Biochemist: The target is a DUF2147 domain-containing protein from Rhodobacterales: MLALPVQADVVHGVWQTQPDDKGQIGHVRISDCGAALCGTIVRAYDKTGNEITTKNVGKQIVSKMTPTAGGAYEGRVLVPKFNRSLNGKMEVKGKRLKISGCLLGICNSRTWIRVN

The starting nanobody, numbered sequentially rather than by an antibody scheme, is: QVQLQESGGGLVEAGGSLRLSCLGSGLISDLYAVGWFRQAPGKEREFVASIYWSDDTTNYADSVKGRFTISRDNAKNTVYLQMSSLKPEDTAVYYCAGRVLAYYSVWGQGTQVTVSS

Structure prediction before any mutation:
């Protein structure tokens, strides 16, 4: 018996982050991790546009993301600079991915853009 | 296809100010970021400043922090570099560049800035 997969993971793929305080950016691959979605930094670039190797390449910064009733995802996000895990949310709007993290009721968001 | 054209260069006395402009032929907001680079004779091109489309995040080279300000006006499709407290070592050709995803791959022709002592 073949089961038809139900898959609506428009978030799969590689996303470019917003720059950090040093102007560095990353490419994050979002893919399945068990029943959830996870995101790992696969490349980094400096403020001048050169590819670089940092300690953050290879880190999983999005984890445990599962769908919510509103069509978004909720899970965990890691802020690598402070090595701090937050309650996270992500939502796709076209080629943009809004990533939000909250700590102690204070929330911030970033917009990532699709690479592929 | 976005093309970039710099203007506003010239000769200025040390301590003076200039404002450089970078005008796009296509929407600059289609770029991930716009940056300013400069190259003095016999030196490698160096990063000066950048501004990102999503939230106006800016970055500056240490050598210009506190003296230069990058800004943009989306209605005029223009990015500005306000240069103050100019020094002779700021003398260079200044280039506006567009960041397409990770790389700066769209470049203007450059505008000369000369700072006399």
């Amino acid at each position: 018996m073949l089961a038809l997969p139900v898959q609506a993971d428009v978030v799969h793929g590689v996303w470019q982050t917003q720059p950090d305080d040093k102007g560095q950016i990353g490419h994050v691959r979002i893919s399945d991790c068990g029943a959830a979605l996870c995101g790992t930094i696969v490349r980094a670039y400096d403020k001048t546009g050169n590819e670089i190797t940092t300690k953050n390449v290879g880190k999983q910064i999005v984890s445990k993301m599962t769908p919510t009733a509103g069509g978004a995802y909720e899970g965990r996000v890691l802020v690598p600079k402070f090595n701090r895990s937050l309650n996270g949310k992500m939502e796709v709007k076209g080629k943009r991915l809004k990533i939000s993290g909250c700590l102690l009721g204070i929330c911030n968001s970033r917009t990532w853009i699709r690479v592929n | 296809q976005v093309q970039l054209q710099e203007s506003g260069g010239g000769l200025v006395e040390a301590g003076g100010s200039l404002r450089l402009s970078c005008l796009g032929s296509g929407l600059i907001s289609d770029l991930y970021a716009v940056g300013w680079f400069r190259q003095a004779p016999g030196k490698e091109r160096e990063f000066v400043a950048s501004i990102y489309w999503s939230d106006d995040t800016t970055n500056y080279a240490d050598s210009v922090k506190g003296r230069f300000t990058i800004s943009r006006d989306n209605a005029k499709n223009t990015v500005y570099l306000q240069m103050s407290s100019l020094k002779p070592e700021d003398t260079a050709v200044y280039y506006c560049a567009g960041r397409v995803l990770a790389y700066y791959s769209v470049w203007g022709q450059g505008t000369q800035v000369t700072v006399s002592s």

Structural biologist: Every structure and binding change here is a computed prediction, not a measurement.

Biochemist: If the binder carried R99->Q and L101->M in CDR3, would its binding get stronger?

Structural biologist: R99 rests on target I25 and hydrogen-bonds to the D46 backbone; L101 touches target I113, and its backbone bonds to Q16. With both replaced, predicted binding weakens sharply, and no reliable pose emerges. Glutamine may be too short to reach target D46, though either substitution could be responsible.

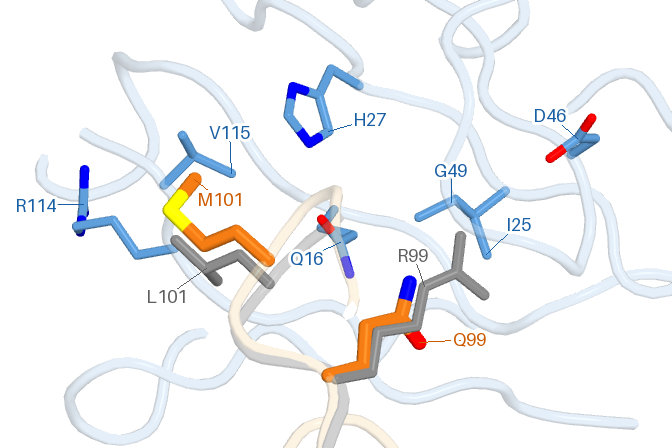
R99->Q and L101->M overlaid on the starting pose near target Q16, I25 and D46, with old side chains gray, new ones orange and target residues blue. The close-ups each come from a single predicted structure, whose polar contacts are dashed; a bond that most other predictions lack is treated as absent in the text.

Biochemist: In CDR2, W53 contacts target R96 and T57 contacts target P19; in CDR3, Y104 meets target T48. Does combining W53->H, T57->R and Y104->T favour binding or disfavour it?

Structural biologist: It strongly disfavours it in the prediction. The binder's placement becomes uncertain, perhaps because shrinking the large aromatics removes packing surface.

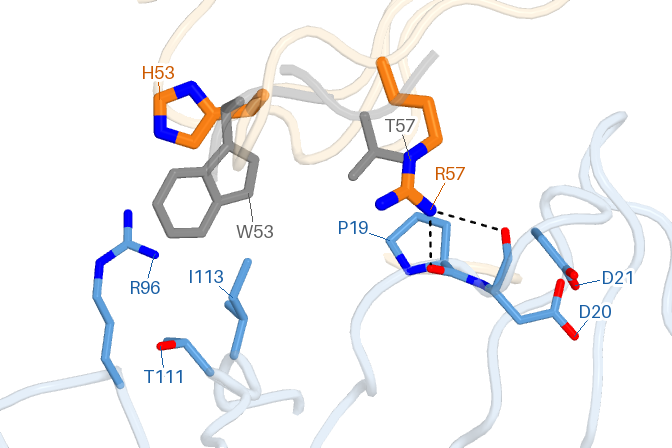
W53->H and T57->R near target P19 and R96.

Biochemist: Y32 in CDR1 lies against target Q16, I25 and I113 and hydrogen-bonds to the T17 backbone. If the current lead acquires Y32->L, plus W53->E beside target R96, which way would binding move?

Structural biologist: Steeply downward, the prediction says, with no dependable geometry. Glutamate could in principle pair with that arginine, but may not make up for the lost rings.

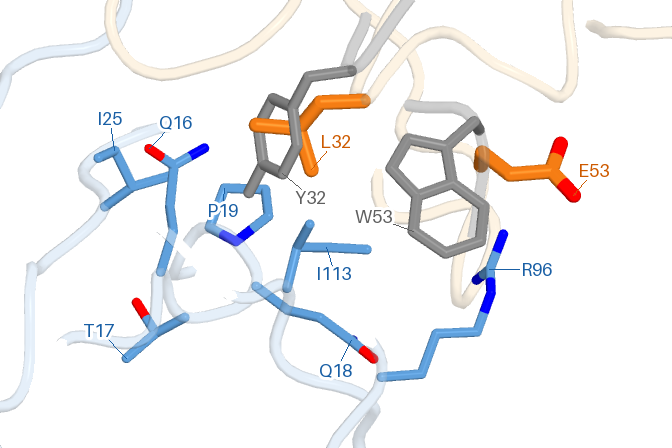
Y32->L and W53->E near target Q16, I25 and R96.

Biochemist: Binder Y52 sits on target P19, while A102 touches target Y45 and bonds through its backbone to Q16. Would Y52->L and A102->L, together with R99->Q, strengthen binding?

Structural biologist: No, it is predicted to weaken greatly, leaving the new contacts unclear. R99->Q recurs here, but has never been separated from other substitutions.

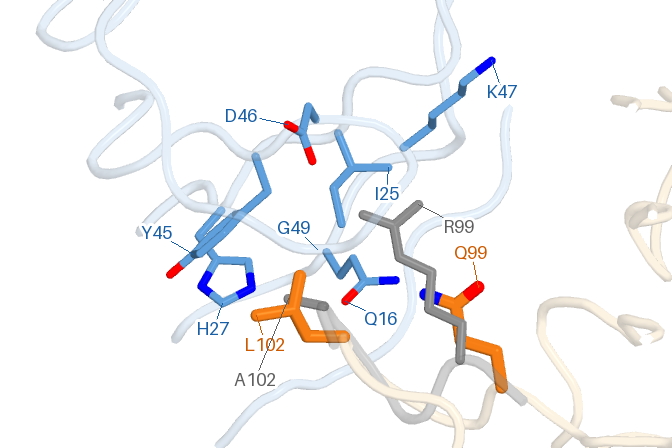
A102->L and R99->Q near target Q16, Y45 and D46.

Biochemist: N59 in CDR2 only grazes the target loop from P19 to G23. Does N59->R, with A102->I beside target Y45, favour binding?

Structural biologist: The pair heavily disfavours modelled binding, and the nanobody finds no settled position. Branched isoleucine may crowd a spot where the binder's backbone must approach target Q16.

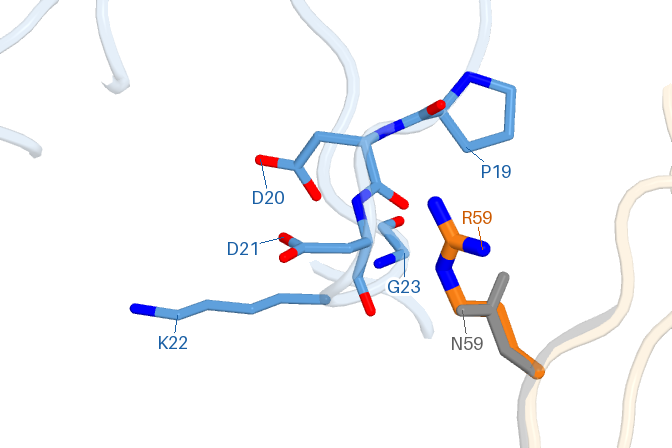
N59->R overlaid on the starting pose beside target P19 to G23.

Biochemist: Suppose the lead takes Y32->I, Y52->W and A102->L, at positions touching target I25, P19 and Y45 respectively. Where does binding go?

Structural biologist: Far downward, by prediction. Without a trustworthy pose, I can only suggest that packing is lost at binder position 32 while the other sites become overfilled.

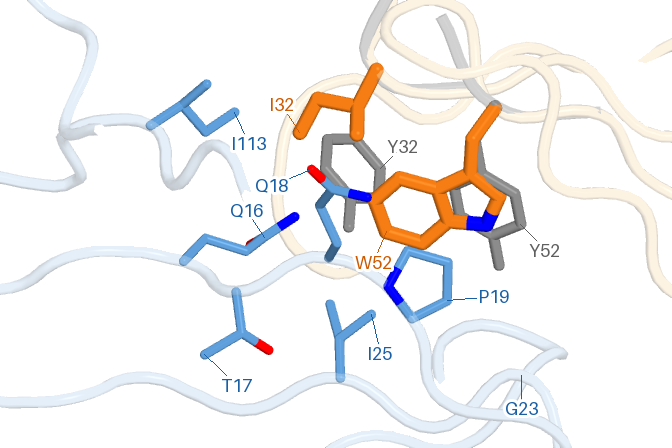
Y32->I and Y52->W overlaid on the starting pose near target P19, I25 and I113.

Biochemist: Binder L101 leans on target I113, and Y103 on target Y45. Would a variant with L101->N and Y103->F bind more tightly?

Structural biologist: No, it is expected to bind much more weakly, with no clear arrangement on the target. Asparagine brings polarity to a hydrophobic contact, and phenylalanine lacks tyrosine's hydroxyl; either might matter.

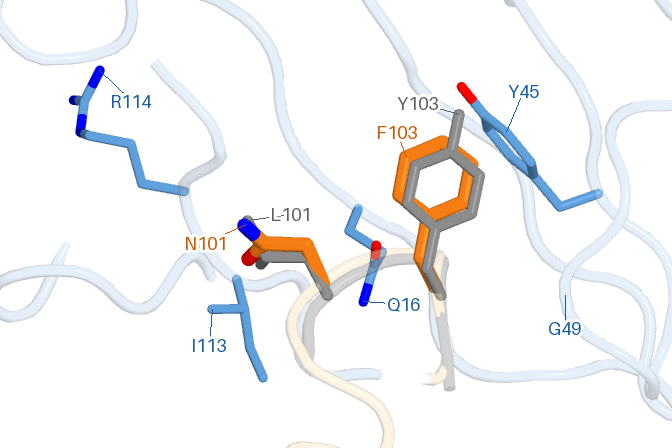
L101->N and Y103->F near target Q16, Y45 and I113.

Biochemist: Do Y52->F, L101->G and Y104->W help or hinder? The original residues meet target P19, I113 and T48 respectively.

Structural biologist: They hinder predicted binding severely, and the contacts can't be assigned. Glycine removes leucine's packing and may loosen CDR3, though the aromatic swaps could contribute.

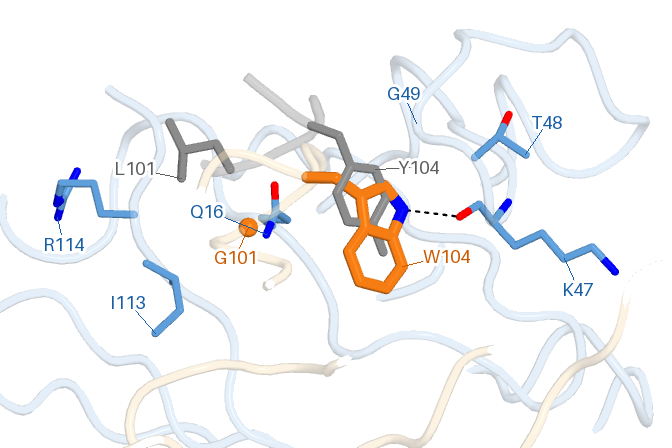
L101->G and Y104->W near target Q16, T48 and I113.

Biochemist: Binder D55 hydrogen-bonds to target Q18. Which way would binding move with D55->S, plus Y52->F at target P19 and Y103->I at target Y45?

Structural biologist: The prediction is a large drop, without a credible docking position. Serine may fall short of target Q18, and isoleucine cannot offer target Y45 an aromatic partner.

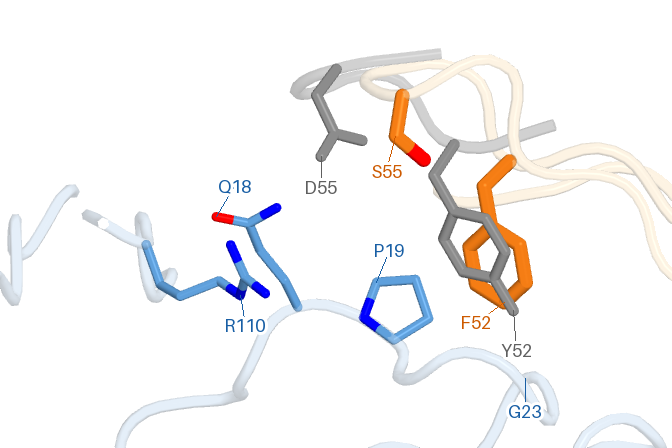
Y52->F and D55->S near target Q18 and P19.

Biochemist: If the binder carried Y32->G, Y52->F and A102->T, changing residues that face target I25, P19 and Y45, would binding improve?

Structural biologist: No, computed binding is much weaker and the pose unresolved. Stripping the side chain from binder position 32 plausibly leaves a gap, but its effect isn't isolated.

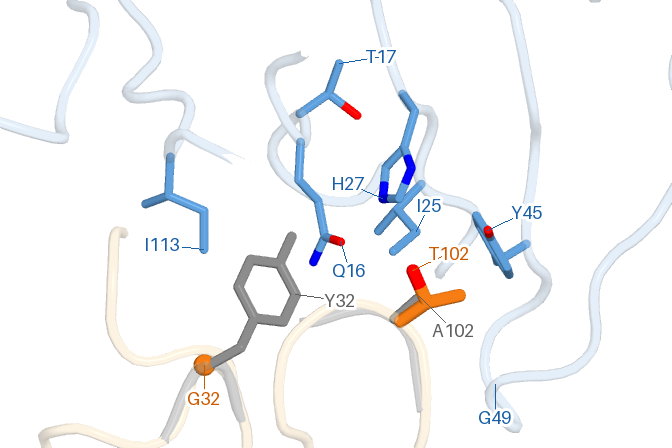
Y32->G and A102->T overlaid on the starting pose near target Q16, I25 and Y45.

Biochemist: Binder Y32 and R99 both touch target I25 and bond to the target's backbone. Does Y32->H with R99->Y favour binding?

Structural biologist: It is predicted to disfavour it greatly. No convincing complex forms; histidine offers less hydrophobic surface, and a rigid tyrosine may not reproduce arginine's bond to target D46.

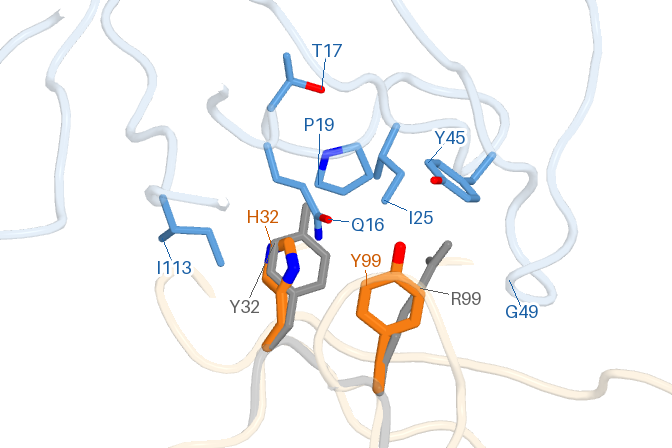
Y32->H and R99->Y overlaid on the starting pose near target T17, I25 and I113.

Biochemist: Imagine the lead acquires N59->Y and Y104->F. Which direction would binding take?

Structural biologist: N59 merely brushes the target's P19 loop, and Y104 rests on target T48. With these substitutions, predicted binding moves upward. Y59 lies against target P19, K22 and G23 and hydrogen-bonds to the D20 backbone. F104 stays on target T48, although binder L101 loses its contact with target I113.

The longer tyrosine seems to bridge a gap that asparagine leaves open, though the effects can't be separated. Both substitutions carry forward in the current lead.

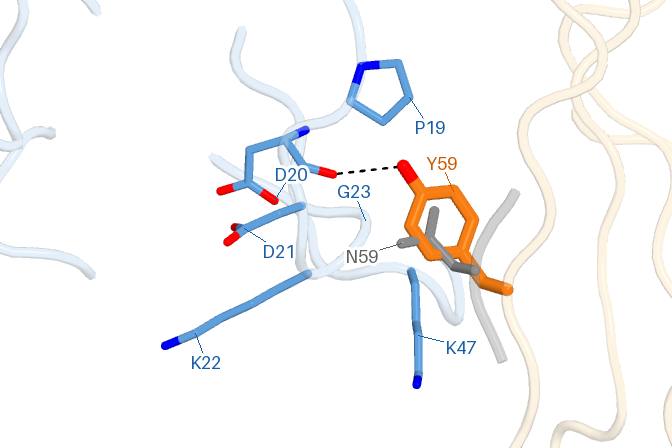
N59->Y beside target P19, D20, K22 and G23.

Biochemist: In this lead, Y52 touches target P19, R99 bonds to target D46, and L101 meets target Q16 and V115. Would Y52->R, R99->N and L101->F strengthen binding?

Structural biologist: No, modelled binding falls sharply, with no reliable contacts to inspect. Losing the ring against target P19 and shortening the reach to D46 are both possible causes.

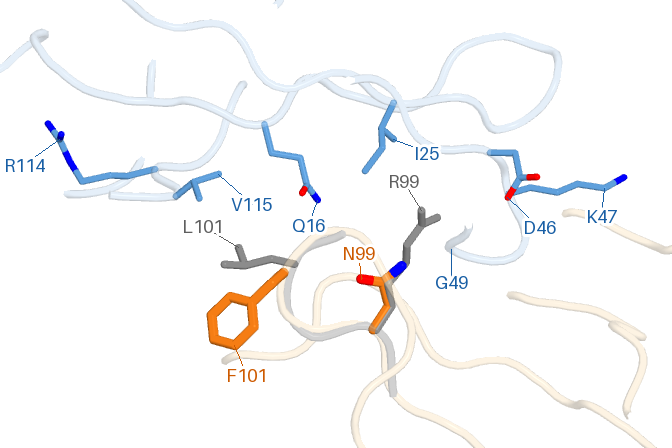
R99->N and L101->F overlaid on the lead's pose near target Q16, D46 and V115.

Biochemist: Binder Y103 and F104 cover target Y45 and T48. Is Y103->W with F104->L favourable or unfavourable?

Structural biologist: Very unfavourable, as predicted, and the binding position is left in doubt. Tryptophan may be too bulky, or leucine may be a poor replacement for a flat ring against the target loop.

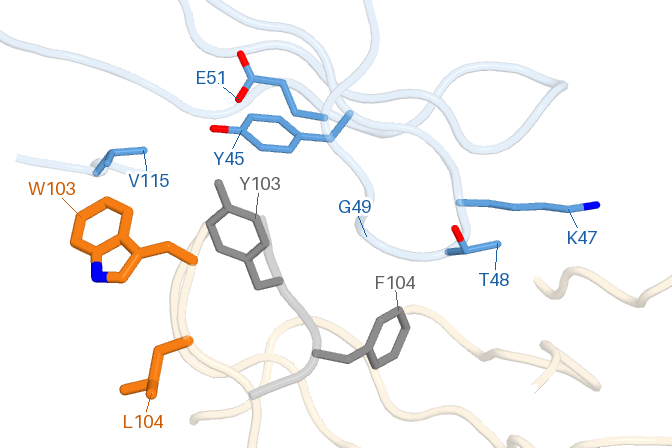
Y103->W and F104->L overlaid on the lead's pose near target Y45 and T48.

Biochemist: Binder S29 and S54 make no consistent target contact, whereas Y32 both packs and bonds to the target's T17 backbone. Where would S29->D, Y32->F and S54->D take binding?

Structural biologist: Upward, according to the prediction. F32 gives up that hydrogen bond but keeps target Q16, I25 and I113 and adds P19. Binder Y103 also gains a hydrogen bond to target Y45.

This suggests the ring matters more than the hydroxyl at binder position 32. Neither aspartate steadily touches the target, so contacts don't explain any part they play. All three substitutions join the current lead.

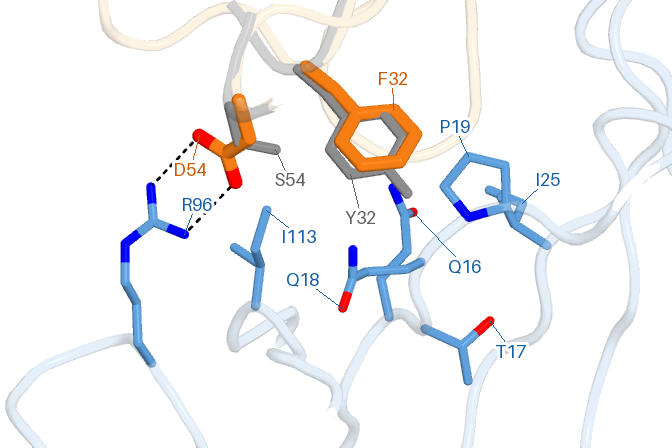
Y32->F and S54->D near target P19, I25, R96 and I113.

Biochemist: Binder L101 now nestles against target I113 and V115, and F104 against target T48 and G49. Would L101->M and F104->I tighten binding?

Structural biologist: No, it is expected to weaken greatly, and the pose becomes unreliable. Both replacements are hydrophobic, so shape probably matters at one or both sites.

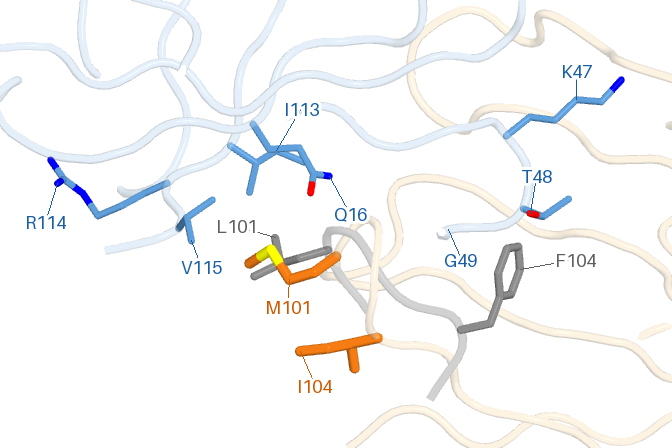
L101->M and F104->I near target T48, G49, I113 and V115.

Biochemist: Binder F32 sits among target Q16, P19, I25 and I113, while Y59 lines the target loop and bonds to D20. Do F32->M and Y59->W favour binding?

Structural biologist: They strongly disfavour predicted binding. M32 only skims target Q16. W59 still covers target P19, K22 and G23 but lacks the bond to D20. Binder Y103 also loses its bond to target Y45, and F104 its contact with target G49. I infer that losing the ring at 32, the hydroxyl at 59, or both loosens the wider interface.

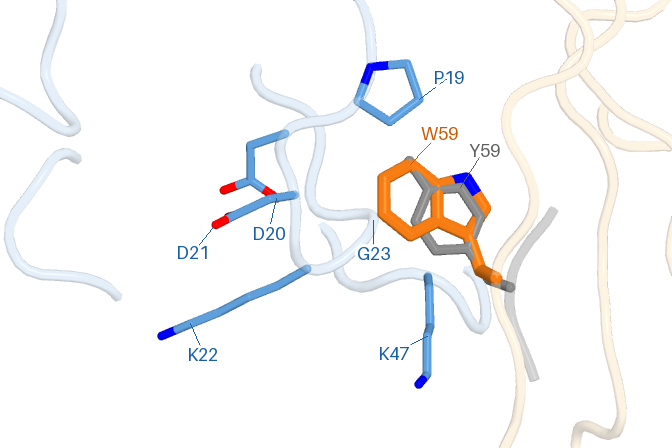
Y59->W beside target P19, D20, K22 and G23.

Biochemist: Binder D55 now hardly reaches target Q18, Y59 holds the target's D20 loop, and A102 adjoins target Q16 and Y45. How would binding shift with D55->E, Y59->E and A102->F?

Structural biologist: Far downward in the prediction, with no well-defined complex. Binder E59 might be repelled by target D20 and D21, and phenylalanine may not fit in alanine's space.

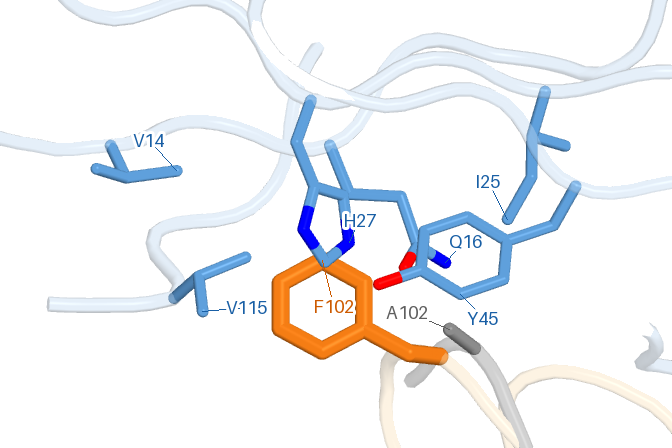
A102->F overlaid on the lead's pose near target Q16, H27 and Y45.

Biochemist: Binder F32 and Y52 share target P19, with F32 also touching target Q16, I25 and I113. Would F32->Y and Y52->W make binding stronger?

Structural biologist: No, computed binding is far weaker. Y32 retains only target I113, while W52 spreads over target P19 and I25. Since tyrosine fits at 32 in the starting design, the larger tryptophan may be displacing it, though no variant tests that alone.

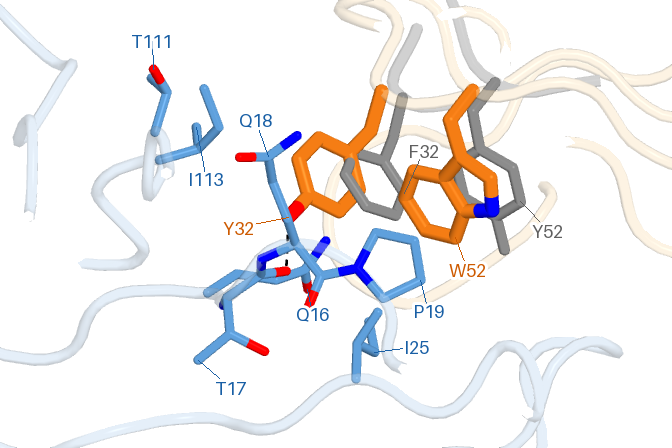
F32->Y and Y52->W near target P19, I25 and I113.

Biochemist: Which design comes out best overall?

Structural biologist: The one carrying S29->D, Y32->F, S54->D, N59->Y and Y104->F: QVQLQESGGGLVEAGGSLRLSCLGSGLIDDLFAVGWFRQAPGKEREFVASIYWDDDTTYYADSVKGRFTISRDNAKNTVYLQMSSLKPEDTAVYYCAGRVLAYFSVWGQGTQVTVSS

Its predicted binding is far better than the starting design's, with moderate confidence in the modelled interface.

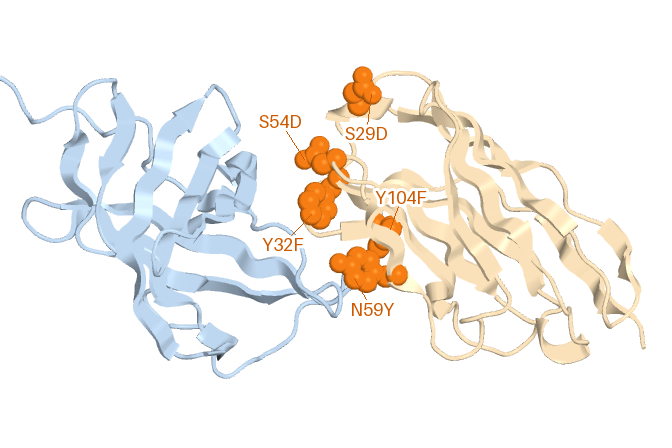
The final complex, with the target pale blue, the binder pale orange and side chains that differ from the start as orange spheres.

Biochemist: What does this target want from a binder?

Structural biologist: The predictions favour aromatic rings around target P19. Binder F32 covers it along with target Q16, I25 and I113; binder Y52 also rests on it; and binder Y59 follows the target loop while bonding to the D20 backbone.

In CDR3, they favour a long hydrogen-bond donor, R99, for the target's D46 backbone, and L101 against target I113 and V115. A small A102 seems to suit the stretch where the binder's backbone bonds to target Q16. Binder Y103 offers target Y45 both packing and a hydrogen bond, and F104 lays a ring on target T48 and G49. In the framework, F47 touches target K47 and T48, and the Y60 backbone bonds to target K47.

The predictions argue against non-aromatic residues at binder positions 32 and 104, tryptophan at 52, anything larger at 102, and replacing R99, L101 or Y103. Because every variant combines substitutions, these preferences are inferences. The pattern they favour keeps the existing rings and backbone bonds while extending a side chain toward a loop that is only just within reach.